# Mutating an antibody Fv against LSm8

The target was the U6 snRNA-associated Sm-like protein LSm8.

Target sequence: MTQTLESFINKVISVITGDGRNIVGLMKGFDQTINLVLEDSHERVFSEDAGVEQIPLGLYIVRGDNVAVIGELDEDLDKRLDFSKMKAPPLGPVWVHM

Starting Fv, numbered sequentially along each chain: VH: EVQLVESGGGVVQPGGSLRLSCVASGFTIYDSIINWVRQAPGKGLEWVAFVWFGFNLEYYAESVRGRFTISRDDSKNTVFLQMDSLRPEDTAIYYCAKLEIDEETIRIHFALEHWGQGTLVTVSS VL: QSALTQPASVSGSPGQSITISCTGTSSDFGSYSGISWYRQHPGEAPKAIIFDVSKRPSGISNRFSGSKFGNTASLTISGLQAEDEADYYCAAHTSLGQILFGGGTKVTVL

The predicted pose of the binder on its target:
Amino acid sequence: MTQTLESFINKVISVITGDGRNIVGLMKGFDQTINLVLEDSHERVFSEDAGVEQIPLGLYIVRGDNVAVIGELDEDLDKRLDFSKMKAPPLGPVWVHM
Amino acid sequence: EVQLVESGGGVVQPGGSLRLSCVASGFTIYDSIINWVRQAPGKGLEWVAFVWFGFNLEYYAESVRGRFTISRDDSKNTVFLQMDSLRPEDTAIYYCAKLEIDEETIRIHFALEHWGQGTLVTVSS
Amino acid sequence: QSALTQPASVSGSPGQSITISCTGTSSDFGSYSGISWYRQHPGEAPKAIIFDVSKRPSGISNRFSGSKFGNTASLTISGLQAEDEADYYCAAHTSLGQILFGGGTKVTVL
């Protein structure tokens, strides 16, 4: 059942990948194997020494076998966050292979 | 080998309609990113539309939004460009072209690496 | 007609190197998914010669190289040959799935 993924279409989502990356973008589509297409996407890179780095990815495909968590981003809350002050250890791999 | 063949061009009056066809071989249009690009006589290239059927994604240039519509026939492996409310500035050679996706890295190459030979559309009174 | 600015023409002698510039604004380049270059001989469809700023599709000579600095992408053709006489277009692929083409540059081999 893919009813939850359909509700994410045209929403800004946050994806946690199996290798621990955090990818944020506007979800435009998905296929039968849960590959995701994101518009205007970026990766958020966490470290203990600096704020969150946002690396642009543009129009980007997340492989379905590398999707661990999907959530809708609360854009109002997100706009209030100061990423230059957010420091945390990077998330480690969730999956090695599927 | 990847091939794309456009057809359906011709002469129409302003306000008229035409349907262009792009027949693909060597790949499945459902799994591919297809773009339409046009070139007015003696002019440069202009992007018209992007389609990725497998993800139900369609993007249109602002100059054609609401007038042009993309569809397909999977049994013929064919993409269509329905052009309505045609204007003289739509006069051009229309190409269909394919973006490559690297299956190993799942990165879009972001280049139109395969092109048809084009079909001429003339809109004149 | 184009958001990207290219010189109208560039010429060179056989064996020389030439460079074609492609300049946009920061909004044109700041969130792009990629920069590509196309060659078009008269009466033919365009052919991709560079993708992702500097990468060559299979079968494209290493005489063609691409680079980008700031808001300017460049295509360099070294060892200029008669067959290089053509029109050349840069393109930017936006993060929203659009393609912005440059106005084109006519290369003449003297």

All structures and binding outcomes here were computed predictions, not experimental measurements.

## Step 1: heavy F55K, L57Q, E103Y and I106Y

These mutations were strongly disfavored by the calculation, and the starting Fv remained the reference. Heavy Phe55 had rested against target Phe30, Asp31, Asn35 and Val37, heavy Leu57 against Lys28 and Val37, and heavy Ile106 against Ile61 and Arg63. Replacing these hydrophobic anchors together may have been too much, but the variant could not be placed reliably.

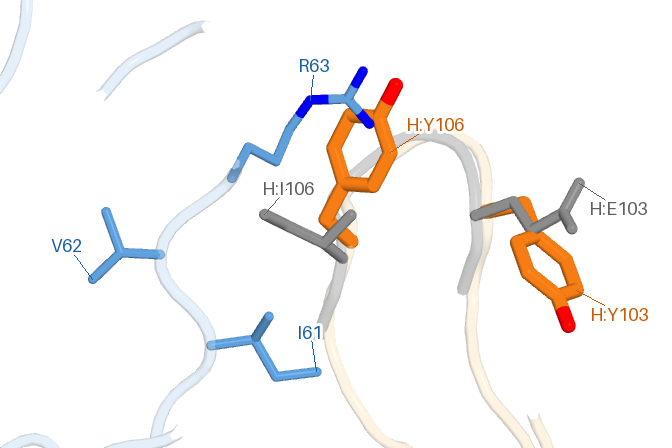
Heavy I106Y and E103Y overlaid on the earlier pose near target Ile61 and Arg63, with old side chains gray, new ones orange and target residues blue. Here and below, any dashes link polar atoms that lie close in one sampled model; the description keeps to bonds found in a majority of the models.

## Step 2: heavy I106V

Computed binding was essentially unchanged, and the reference stayed. Valine, one carbon shorter, still reached target Ile61 and Arg63, so that carbon seemed dispensable.

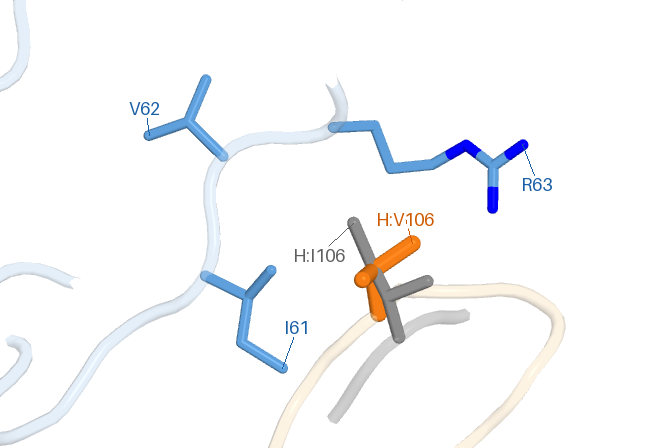
Heavy I106V beside target Ile61, Val62 and Arg63.

## Step 3: heavy I106L

Leucine was predicted to stabilize the complex, making this the new reference. It kept target Ile61 but left Arg63, while light Ser95 lost its hydrogen bonds to target Asp40. Leucine branches farther from the backbone than isoleucine or valine and may have fitted more comfortably, though the contacts did not explain the gain.

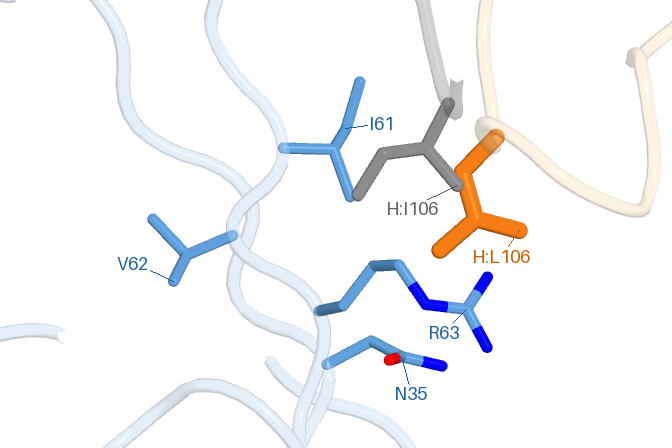
Heavy I106L with target Asn35, Ile61 and Arg63.

## Step 4: heavy F55Y, L106P, I108K and F110T

Computed binding fell sharply, and no dependable pose emerged. Heavy Leu106 had touched target Ile61, and heavy Phe110 had touched Leu59. A proline, a charge and a polar group in place of hydrophobic CDR-H3 residues offered several possible causes, so F55Y could not be judged separately.

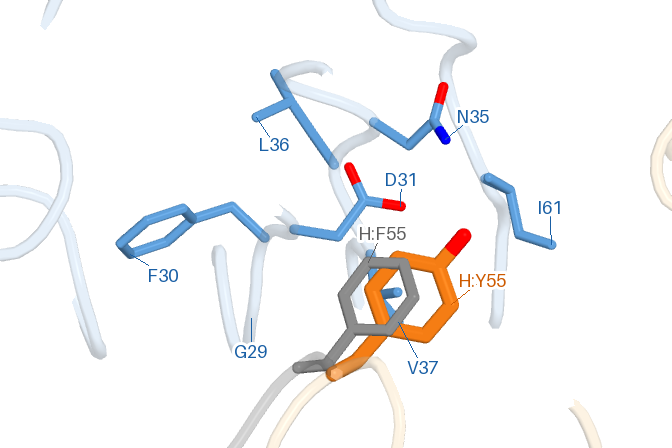
Heavy F55Y near target Phe30, Asp31 and Val37.

## Step 5: heavy F55R

This mutation alone was predicted to destabilize the complex greatly, leaving its arrangement uncertain. Although arginine could in principle pair with target Asp31, the patch around Phe30 and Val37 apparently needed the flat, nonpolar ring more.

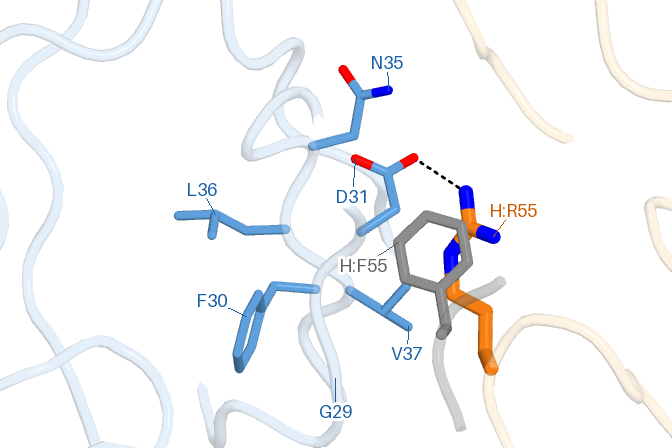
Heavy F55R near target Phe30, Asp31 and Val37.

## Step 6: heavy G54K and light L96T

The calculation favored this pair, which became the reference. Heavy Gly54 had only grazed the target, whereas lysine formed a salt bridge with Asp31, supplying charge while sparing heavy Phe55. Light residue 96 moved from target Leu59 to Glu39, a reasonable neighbor for polar threonine, and light Ser95 regained its bonds to target Asp40. Either mutation could have contributed.

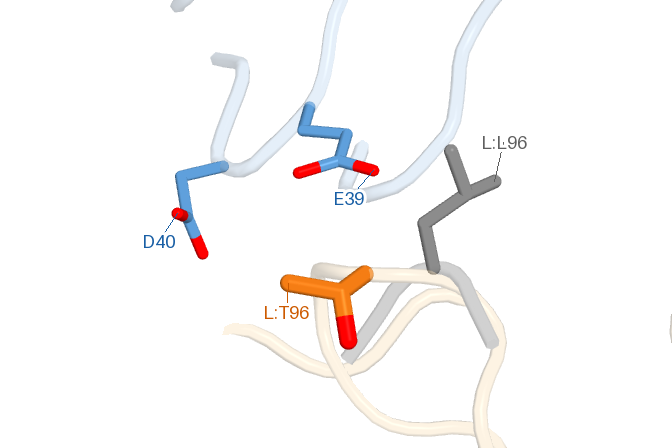
Light L96T by target Glu39 and Asp40, with the old binder overlaid on the new pose.

## Step 7: light S31V

Computed binding went down. Light Ser31 in CDR-L1 had brushed target Pro56 and Gly58, and valine found no lasting partner. With the loop in this position, it probably added nonpolar surface without burying it.

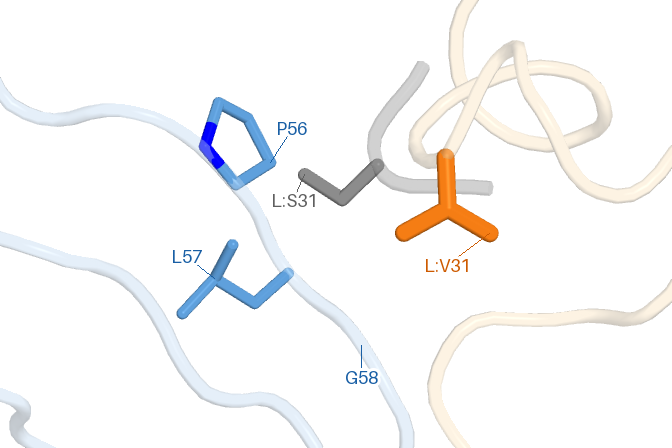
Light S31V near target Pro56 and Gly58, with the old binder overlaid on the new pose.

## Step 8: heavy L106F and F110P

Together these were disfavored by the calculation. In the current reference, heavy Leu106 lay against target Asn35, Ile61 and Arg63; the larger phenylalanine met Tyr60 and Arg63 instead. Heavy Pro110 gave up target Leu59, so both sites lost hydrophobic contact.

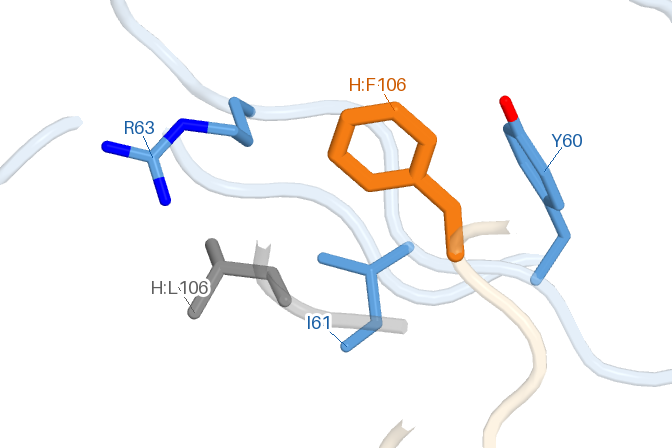
Heavy L106F among target Tyr60, Ile61 and Arg63, with the old binder overlaid on the new pose.

## Step 9: heavy F110K

The calculation showed no clear preference, so the reference was kept. Lysine abandoned target Leu59, and heavy Glu104 lost its backbone bond to target Arg63. Other contacts may have compensated, including a new backbone hydrogen bond between heavy Leu106 and target Ile61.

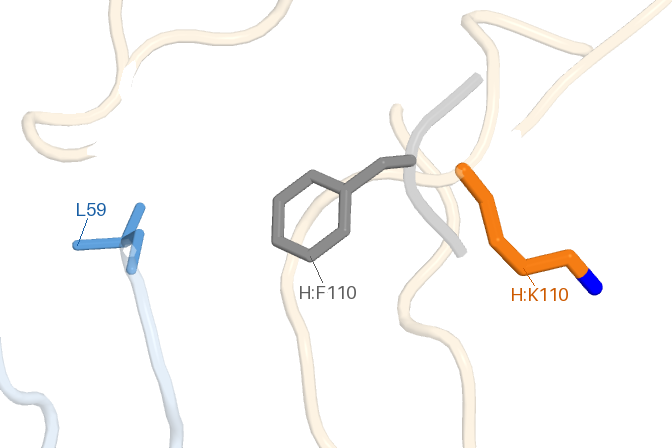
Heavy F110K and target Leu59.

## Step 10: heavy I108Y

A large drop in computed binding followed. Tyrosine touched target Leu59 and Ile61 just as isoleucine had, but heavy Phe110 lost Leu59 and light Tyr32 settled against target Pro56 and Leu57. The contacts alone did not account for the drop; the bulky, polar-tipped ring may have crowded an aliphatic site.

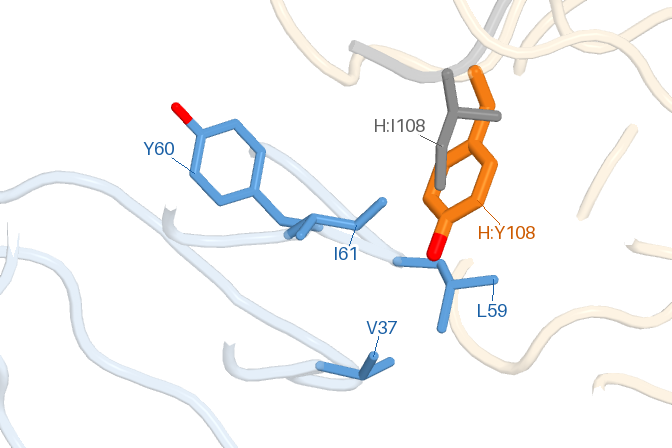
Heavy I108Y against target Leu59 and Ile61.

## Step 11: heavy K54R, F55I and L57W, and light S95K

This set was predicted to destabilize the complex. Heavy Arg54 lacked lysine's salt bridge to target Asp31, and heavy Ile55 no longer reached that residue. Heavy Trp57 spread onto target Val37 and Leu59, while heavy Phe50 lost Leu59 and heavy Tyr59 lost its hydrogen bond to target Glu39. A salt bridge from light Lys95 to target Asp40 apparently could not offset these CDR-H2 losses.

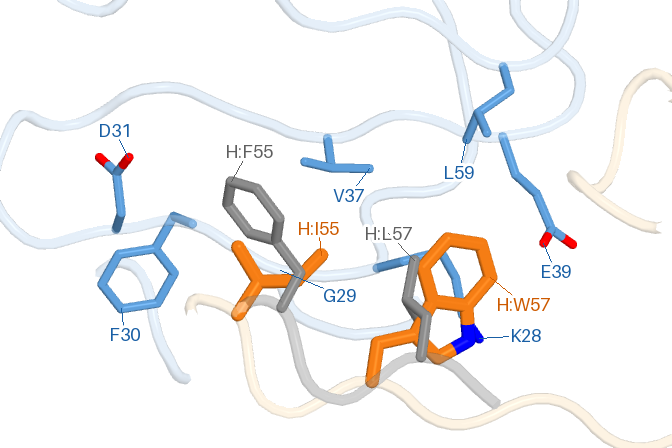
Heavy F55I and L57W near target Lys28, Phe30, Val37 and Leu59.

## Step 12: heavy F110P

Proline on its own lowered computed binding, so it could have explained the result of step 8. Contact with target Leu59 vanished, but lysine had lost that without penalty. Proline's rigid backbone more likely distorted CDR-H3, consistent with heavy Leu106 slipping from target Ile61 to Tyr60.

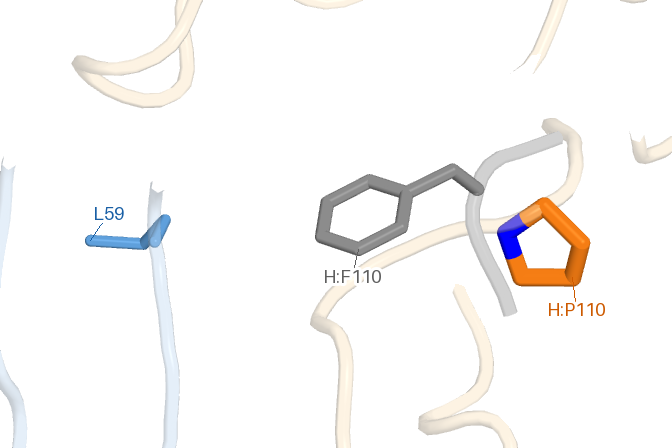
Heavy F110P and target Leu59.

## Step 13: heavy I101L and I108R, and light S31D and S95K

The calculation heavily disfavored this combination. Heavy Arg108 surrendered isoleucine's packing on target Leu59 and Ile61, plausibly because charge suited that greasy surface poorly. Heavy Leu101 remained marginal, light Asp31 had no steady partner, and light Lys95 again paired with target Asp40. Their separate effects were unresolved.

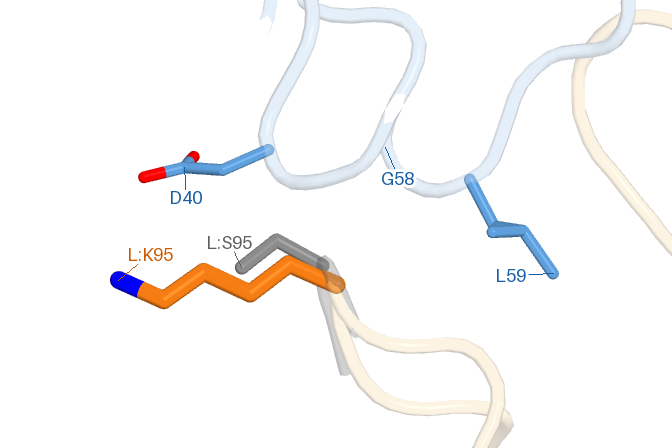
Light S95K with target Asp40, Gly58 and Leu59.

## Step 14: heavy F50D and L106E

Computed binding went down steeply. Heavy Asp50 lost the ring's contact with target Leu59. Heavy Glu106 made hydrogen bonds to target Tyr60 and the backbones of Ile61 and Arg63, but stopped packing against Ile61. These bonds probably could not repay the cost of bringing acids to a hydrophobic surface.

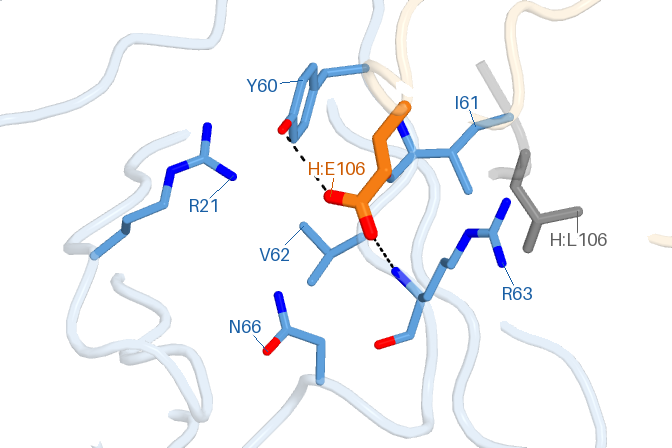
Heavy L106E near target Tyr60, Ile61 and Arg63, with the old binder overlaid on the new pose.

## Step 15: heavy L106D and light S95K

Destabilization of the complex was predicted for this pair. Heavy Asp106 traded target Asn35 for Tyr60 and gained a backbone bond to Ile61, but formed no salt bridge with nearby Arg63. Light Lys95 exchanged serine's side-chain hydrogen bond to target Asp40 for a salt bridge. Both charges may have cost more in lost hydration than they returned.

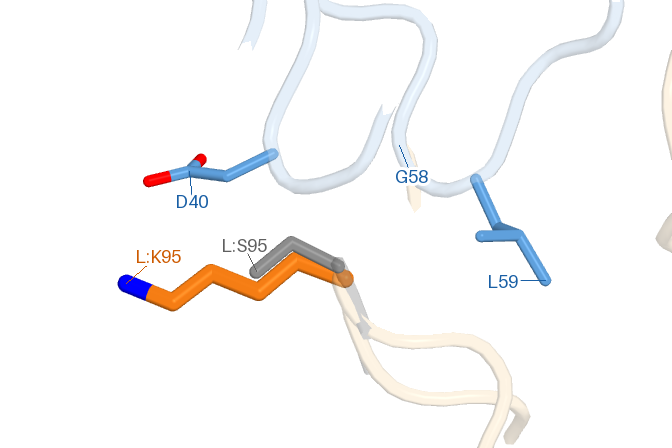
Light S95K beside target Asp40 and Leu59.

## Step 16: light Y32K

Computed binding went up, and the variant became the reference. Light Tyr32 had merely skimmed target Pro56; lysine bonded to it backbone to backbone and lay against Ile55. Light Gly30 and Ser31 added hydrogen bonds to the backbones of target Gly58 and Leu57, respectively, although heavy Phe110 loosened from target Leu59. The flexible side chain seemingly let CDR-L1 settle along the strand.

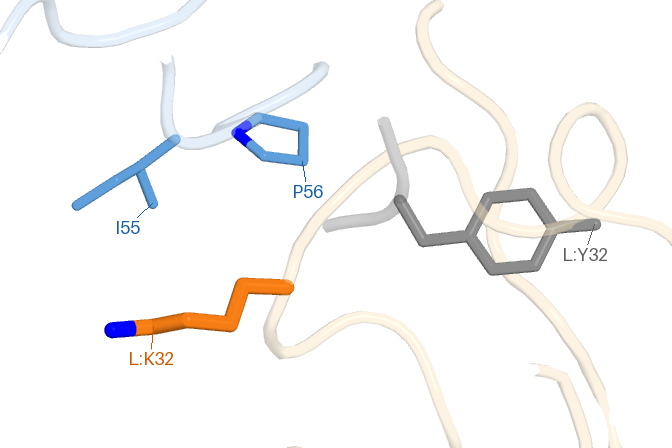
Light Y32K beside target Ile55 and Pro56, with the old binder overlaid on the new pose.

## Step 17: heavy F50V, T105F and F110V, and light S31P

These changes were predicted to destabilize the complex severely, and no trustworthy pose was found. Valine shortened heavy Phe50, which had covered target Leu59, and proline removed light Ser31's means of donating a hydrogen bond to target Leu57. Heavy Thr105 and Phe110 had been peripheral, but no single cause could be isolated.

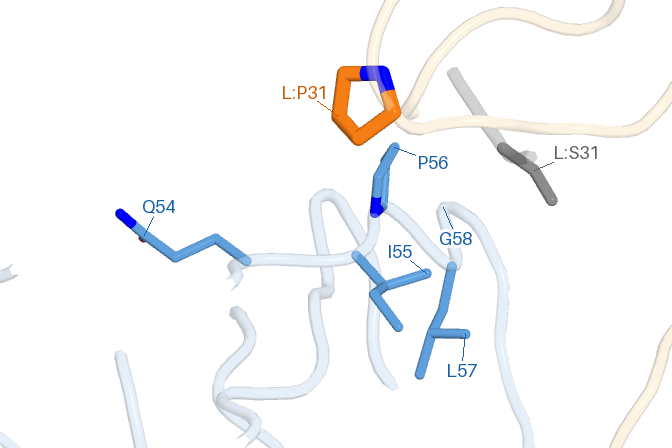
Light S31P overlaid on the earlier pose near target Pro56, Leu57 and Gly58.

## Step 18: light S31V, S33N, K55E and S95G

This group was favored by the calculation and became the reference. Light Val31 traded serine's bond to target Leu57 for packing on Gly58, a partner it had lacked in step 7, perhaps because CDR-L1 now sat differently. Light Gly95 kept the backbone bonds to target Asp40 and Leu59 without a side chain. Heavy Phe110 regained target Leu59, while light Gly30 lost its bond to target Gly58. Light Asn33 and Glu55 made no stable contact, and no one mutation could be credited.

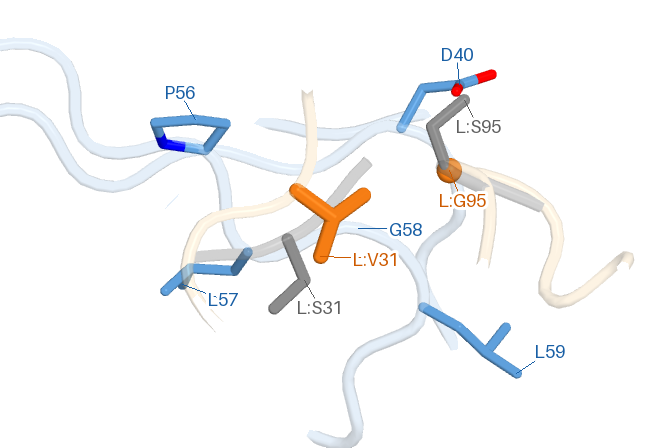
Light S95G and S31V near target Asp40, Gly58 and Leu59.

## The resulting Fv

The best design carried heavy G54K and I106L with light S31V, Y32K, S33N, K55E, S95G and L96T. Its computed binding was far above that of the starting Fv, and its interface was predicted with confidence.

Final sequences: VH: EVQLVESGGGVVQPGGSLRLSCVASGFTIYDSIINWVRQAPGKGLEWVAFVWFKFNLEYYAESVRGRFTISRDDSKNTVFLQMDSLRPEDTAIYYCAKLEIDEETLRIHFALEHWGQGTLVTVSS VL: QSALTQPASVSGSPGQSITISCTGTSSDFGVKNGISWYRQHPGEAPKAIIFDVSERPSGISNRFSGSKFGNTASLTISGLQAEDEADYYCAAHTGTGQILFGGGTKVTVL

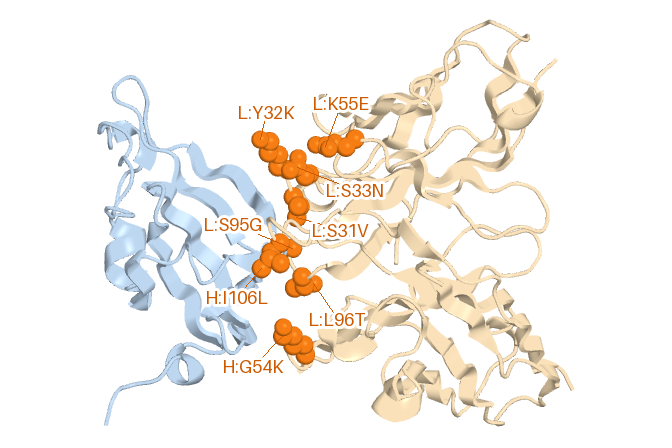
The final complex, with the target pale blue, the binder pale orange and side chains that differ from the start as orange spheres.

## What LSm8 wants from a binder

The predictions favored a hydrophobic center over target Val37, Leu59 and Ile61. That meant aromatic heavy Phe50, Trp52 (never varied) and Phe55, the last also covering target Phe30, together with aliphatic heavy Leu106 and Ile108.

Around it, the favored design paired heavy Lys54 with target Asp31 and placed heavy Tyr59 and light Thr96 at target Glu39. Light Lys32 and Gly95 supplied backbone hydrogen bonds, to target Pro56 and to Asp40 and Leu59, respectively, so room for the main chain seemed to matter more there than bulk.

The clearest things to avoid were arginine at heavy 55, tyrosine at heavy 108 and proline at heavy 110. Charges at heavy 50, 106 or 108 and lysine at light 95 appeared only in disfavored combinations. Extra polar bonds did not raise computed binding when central packing was disturbed.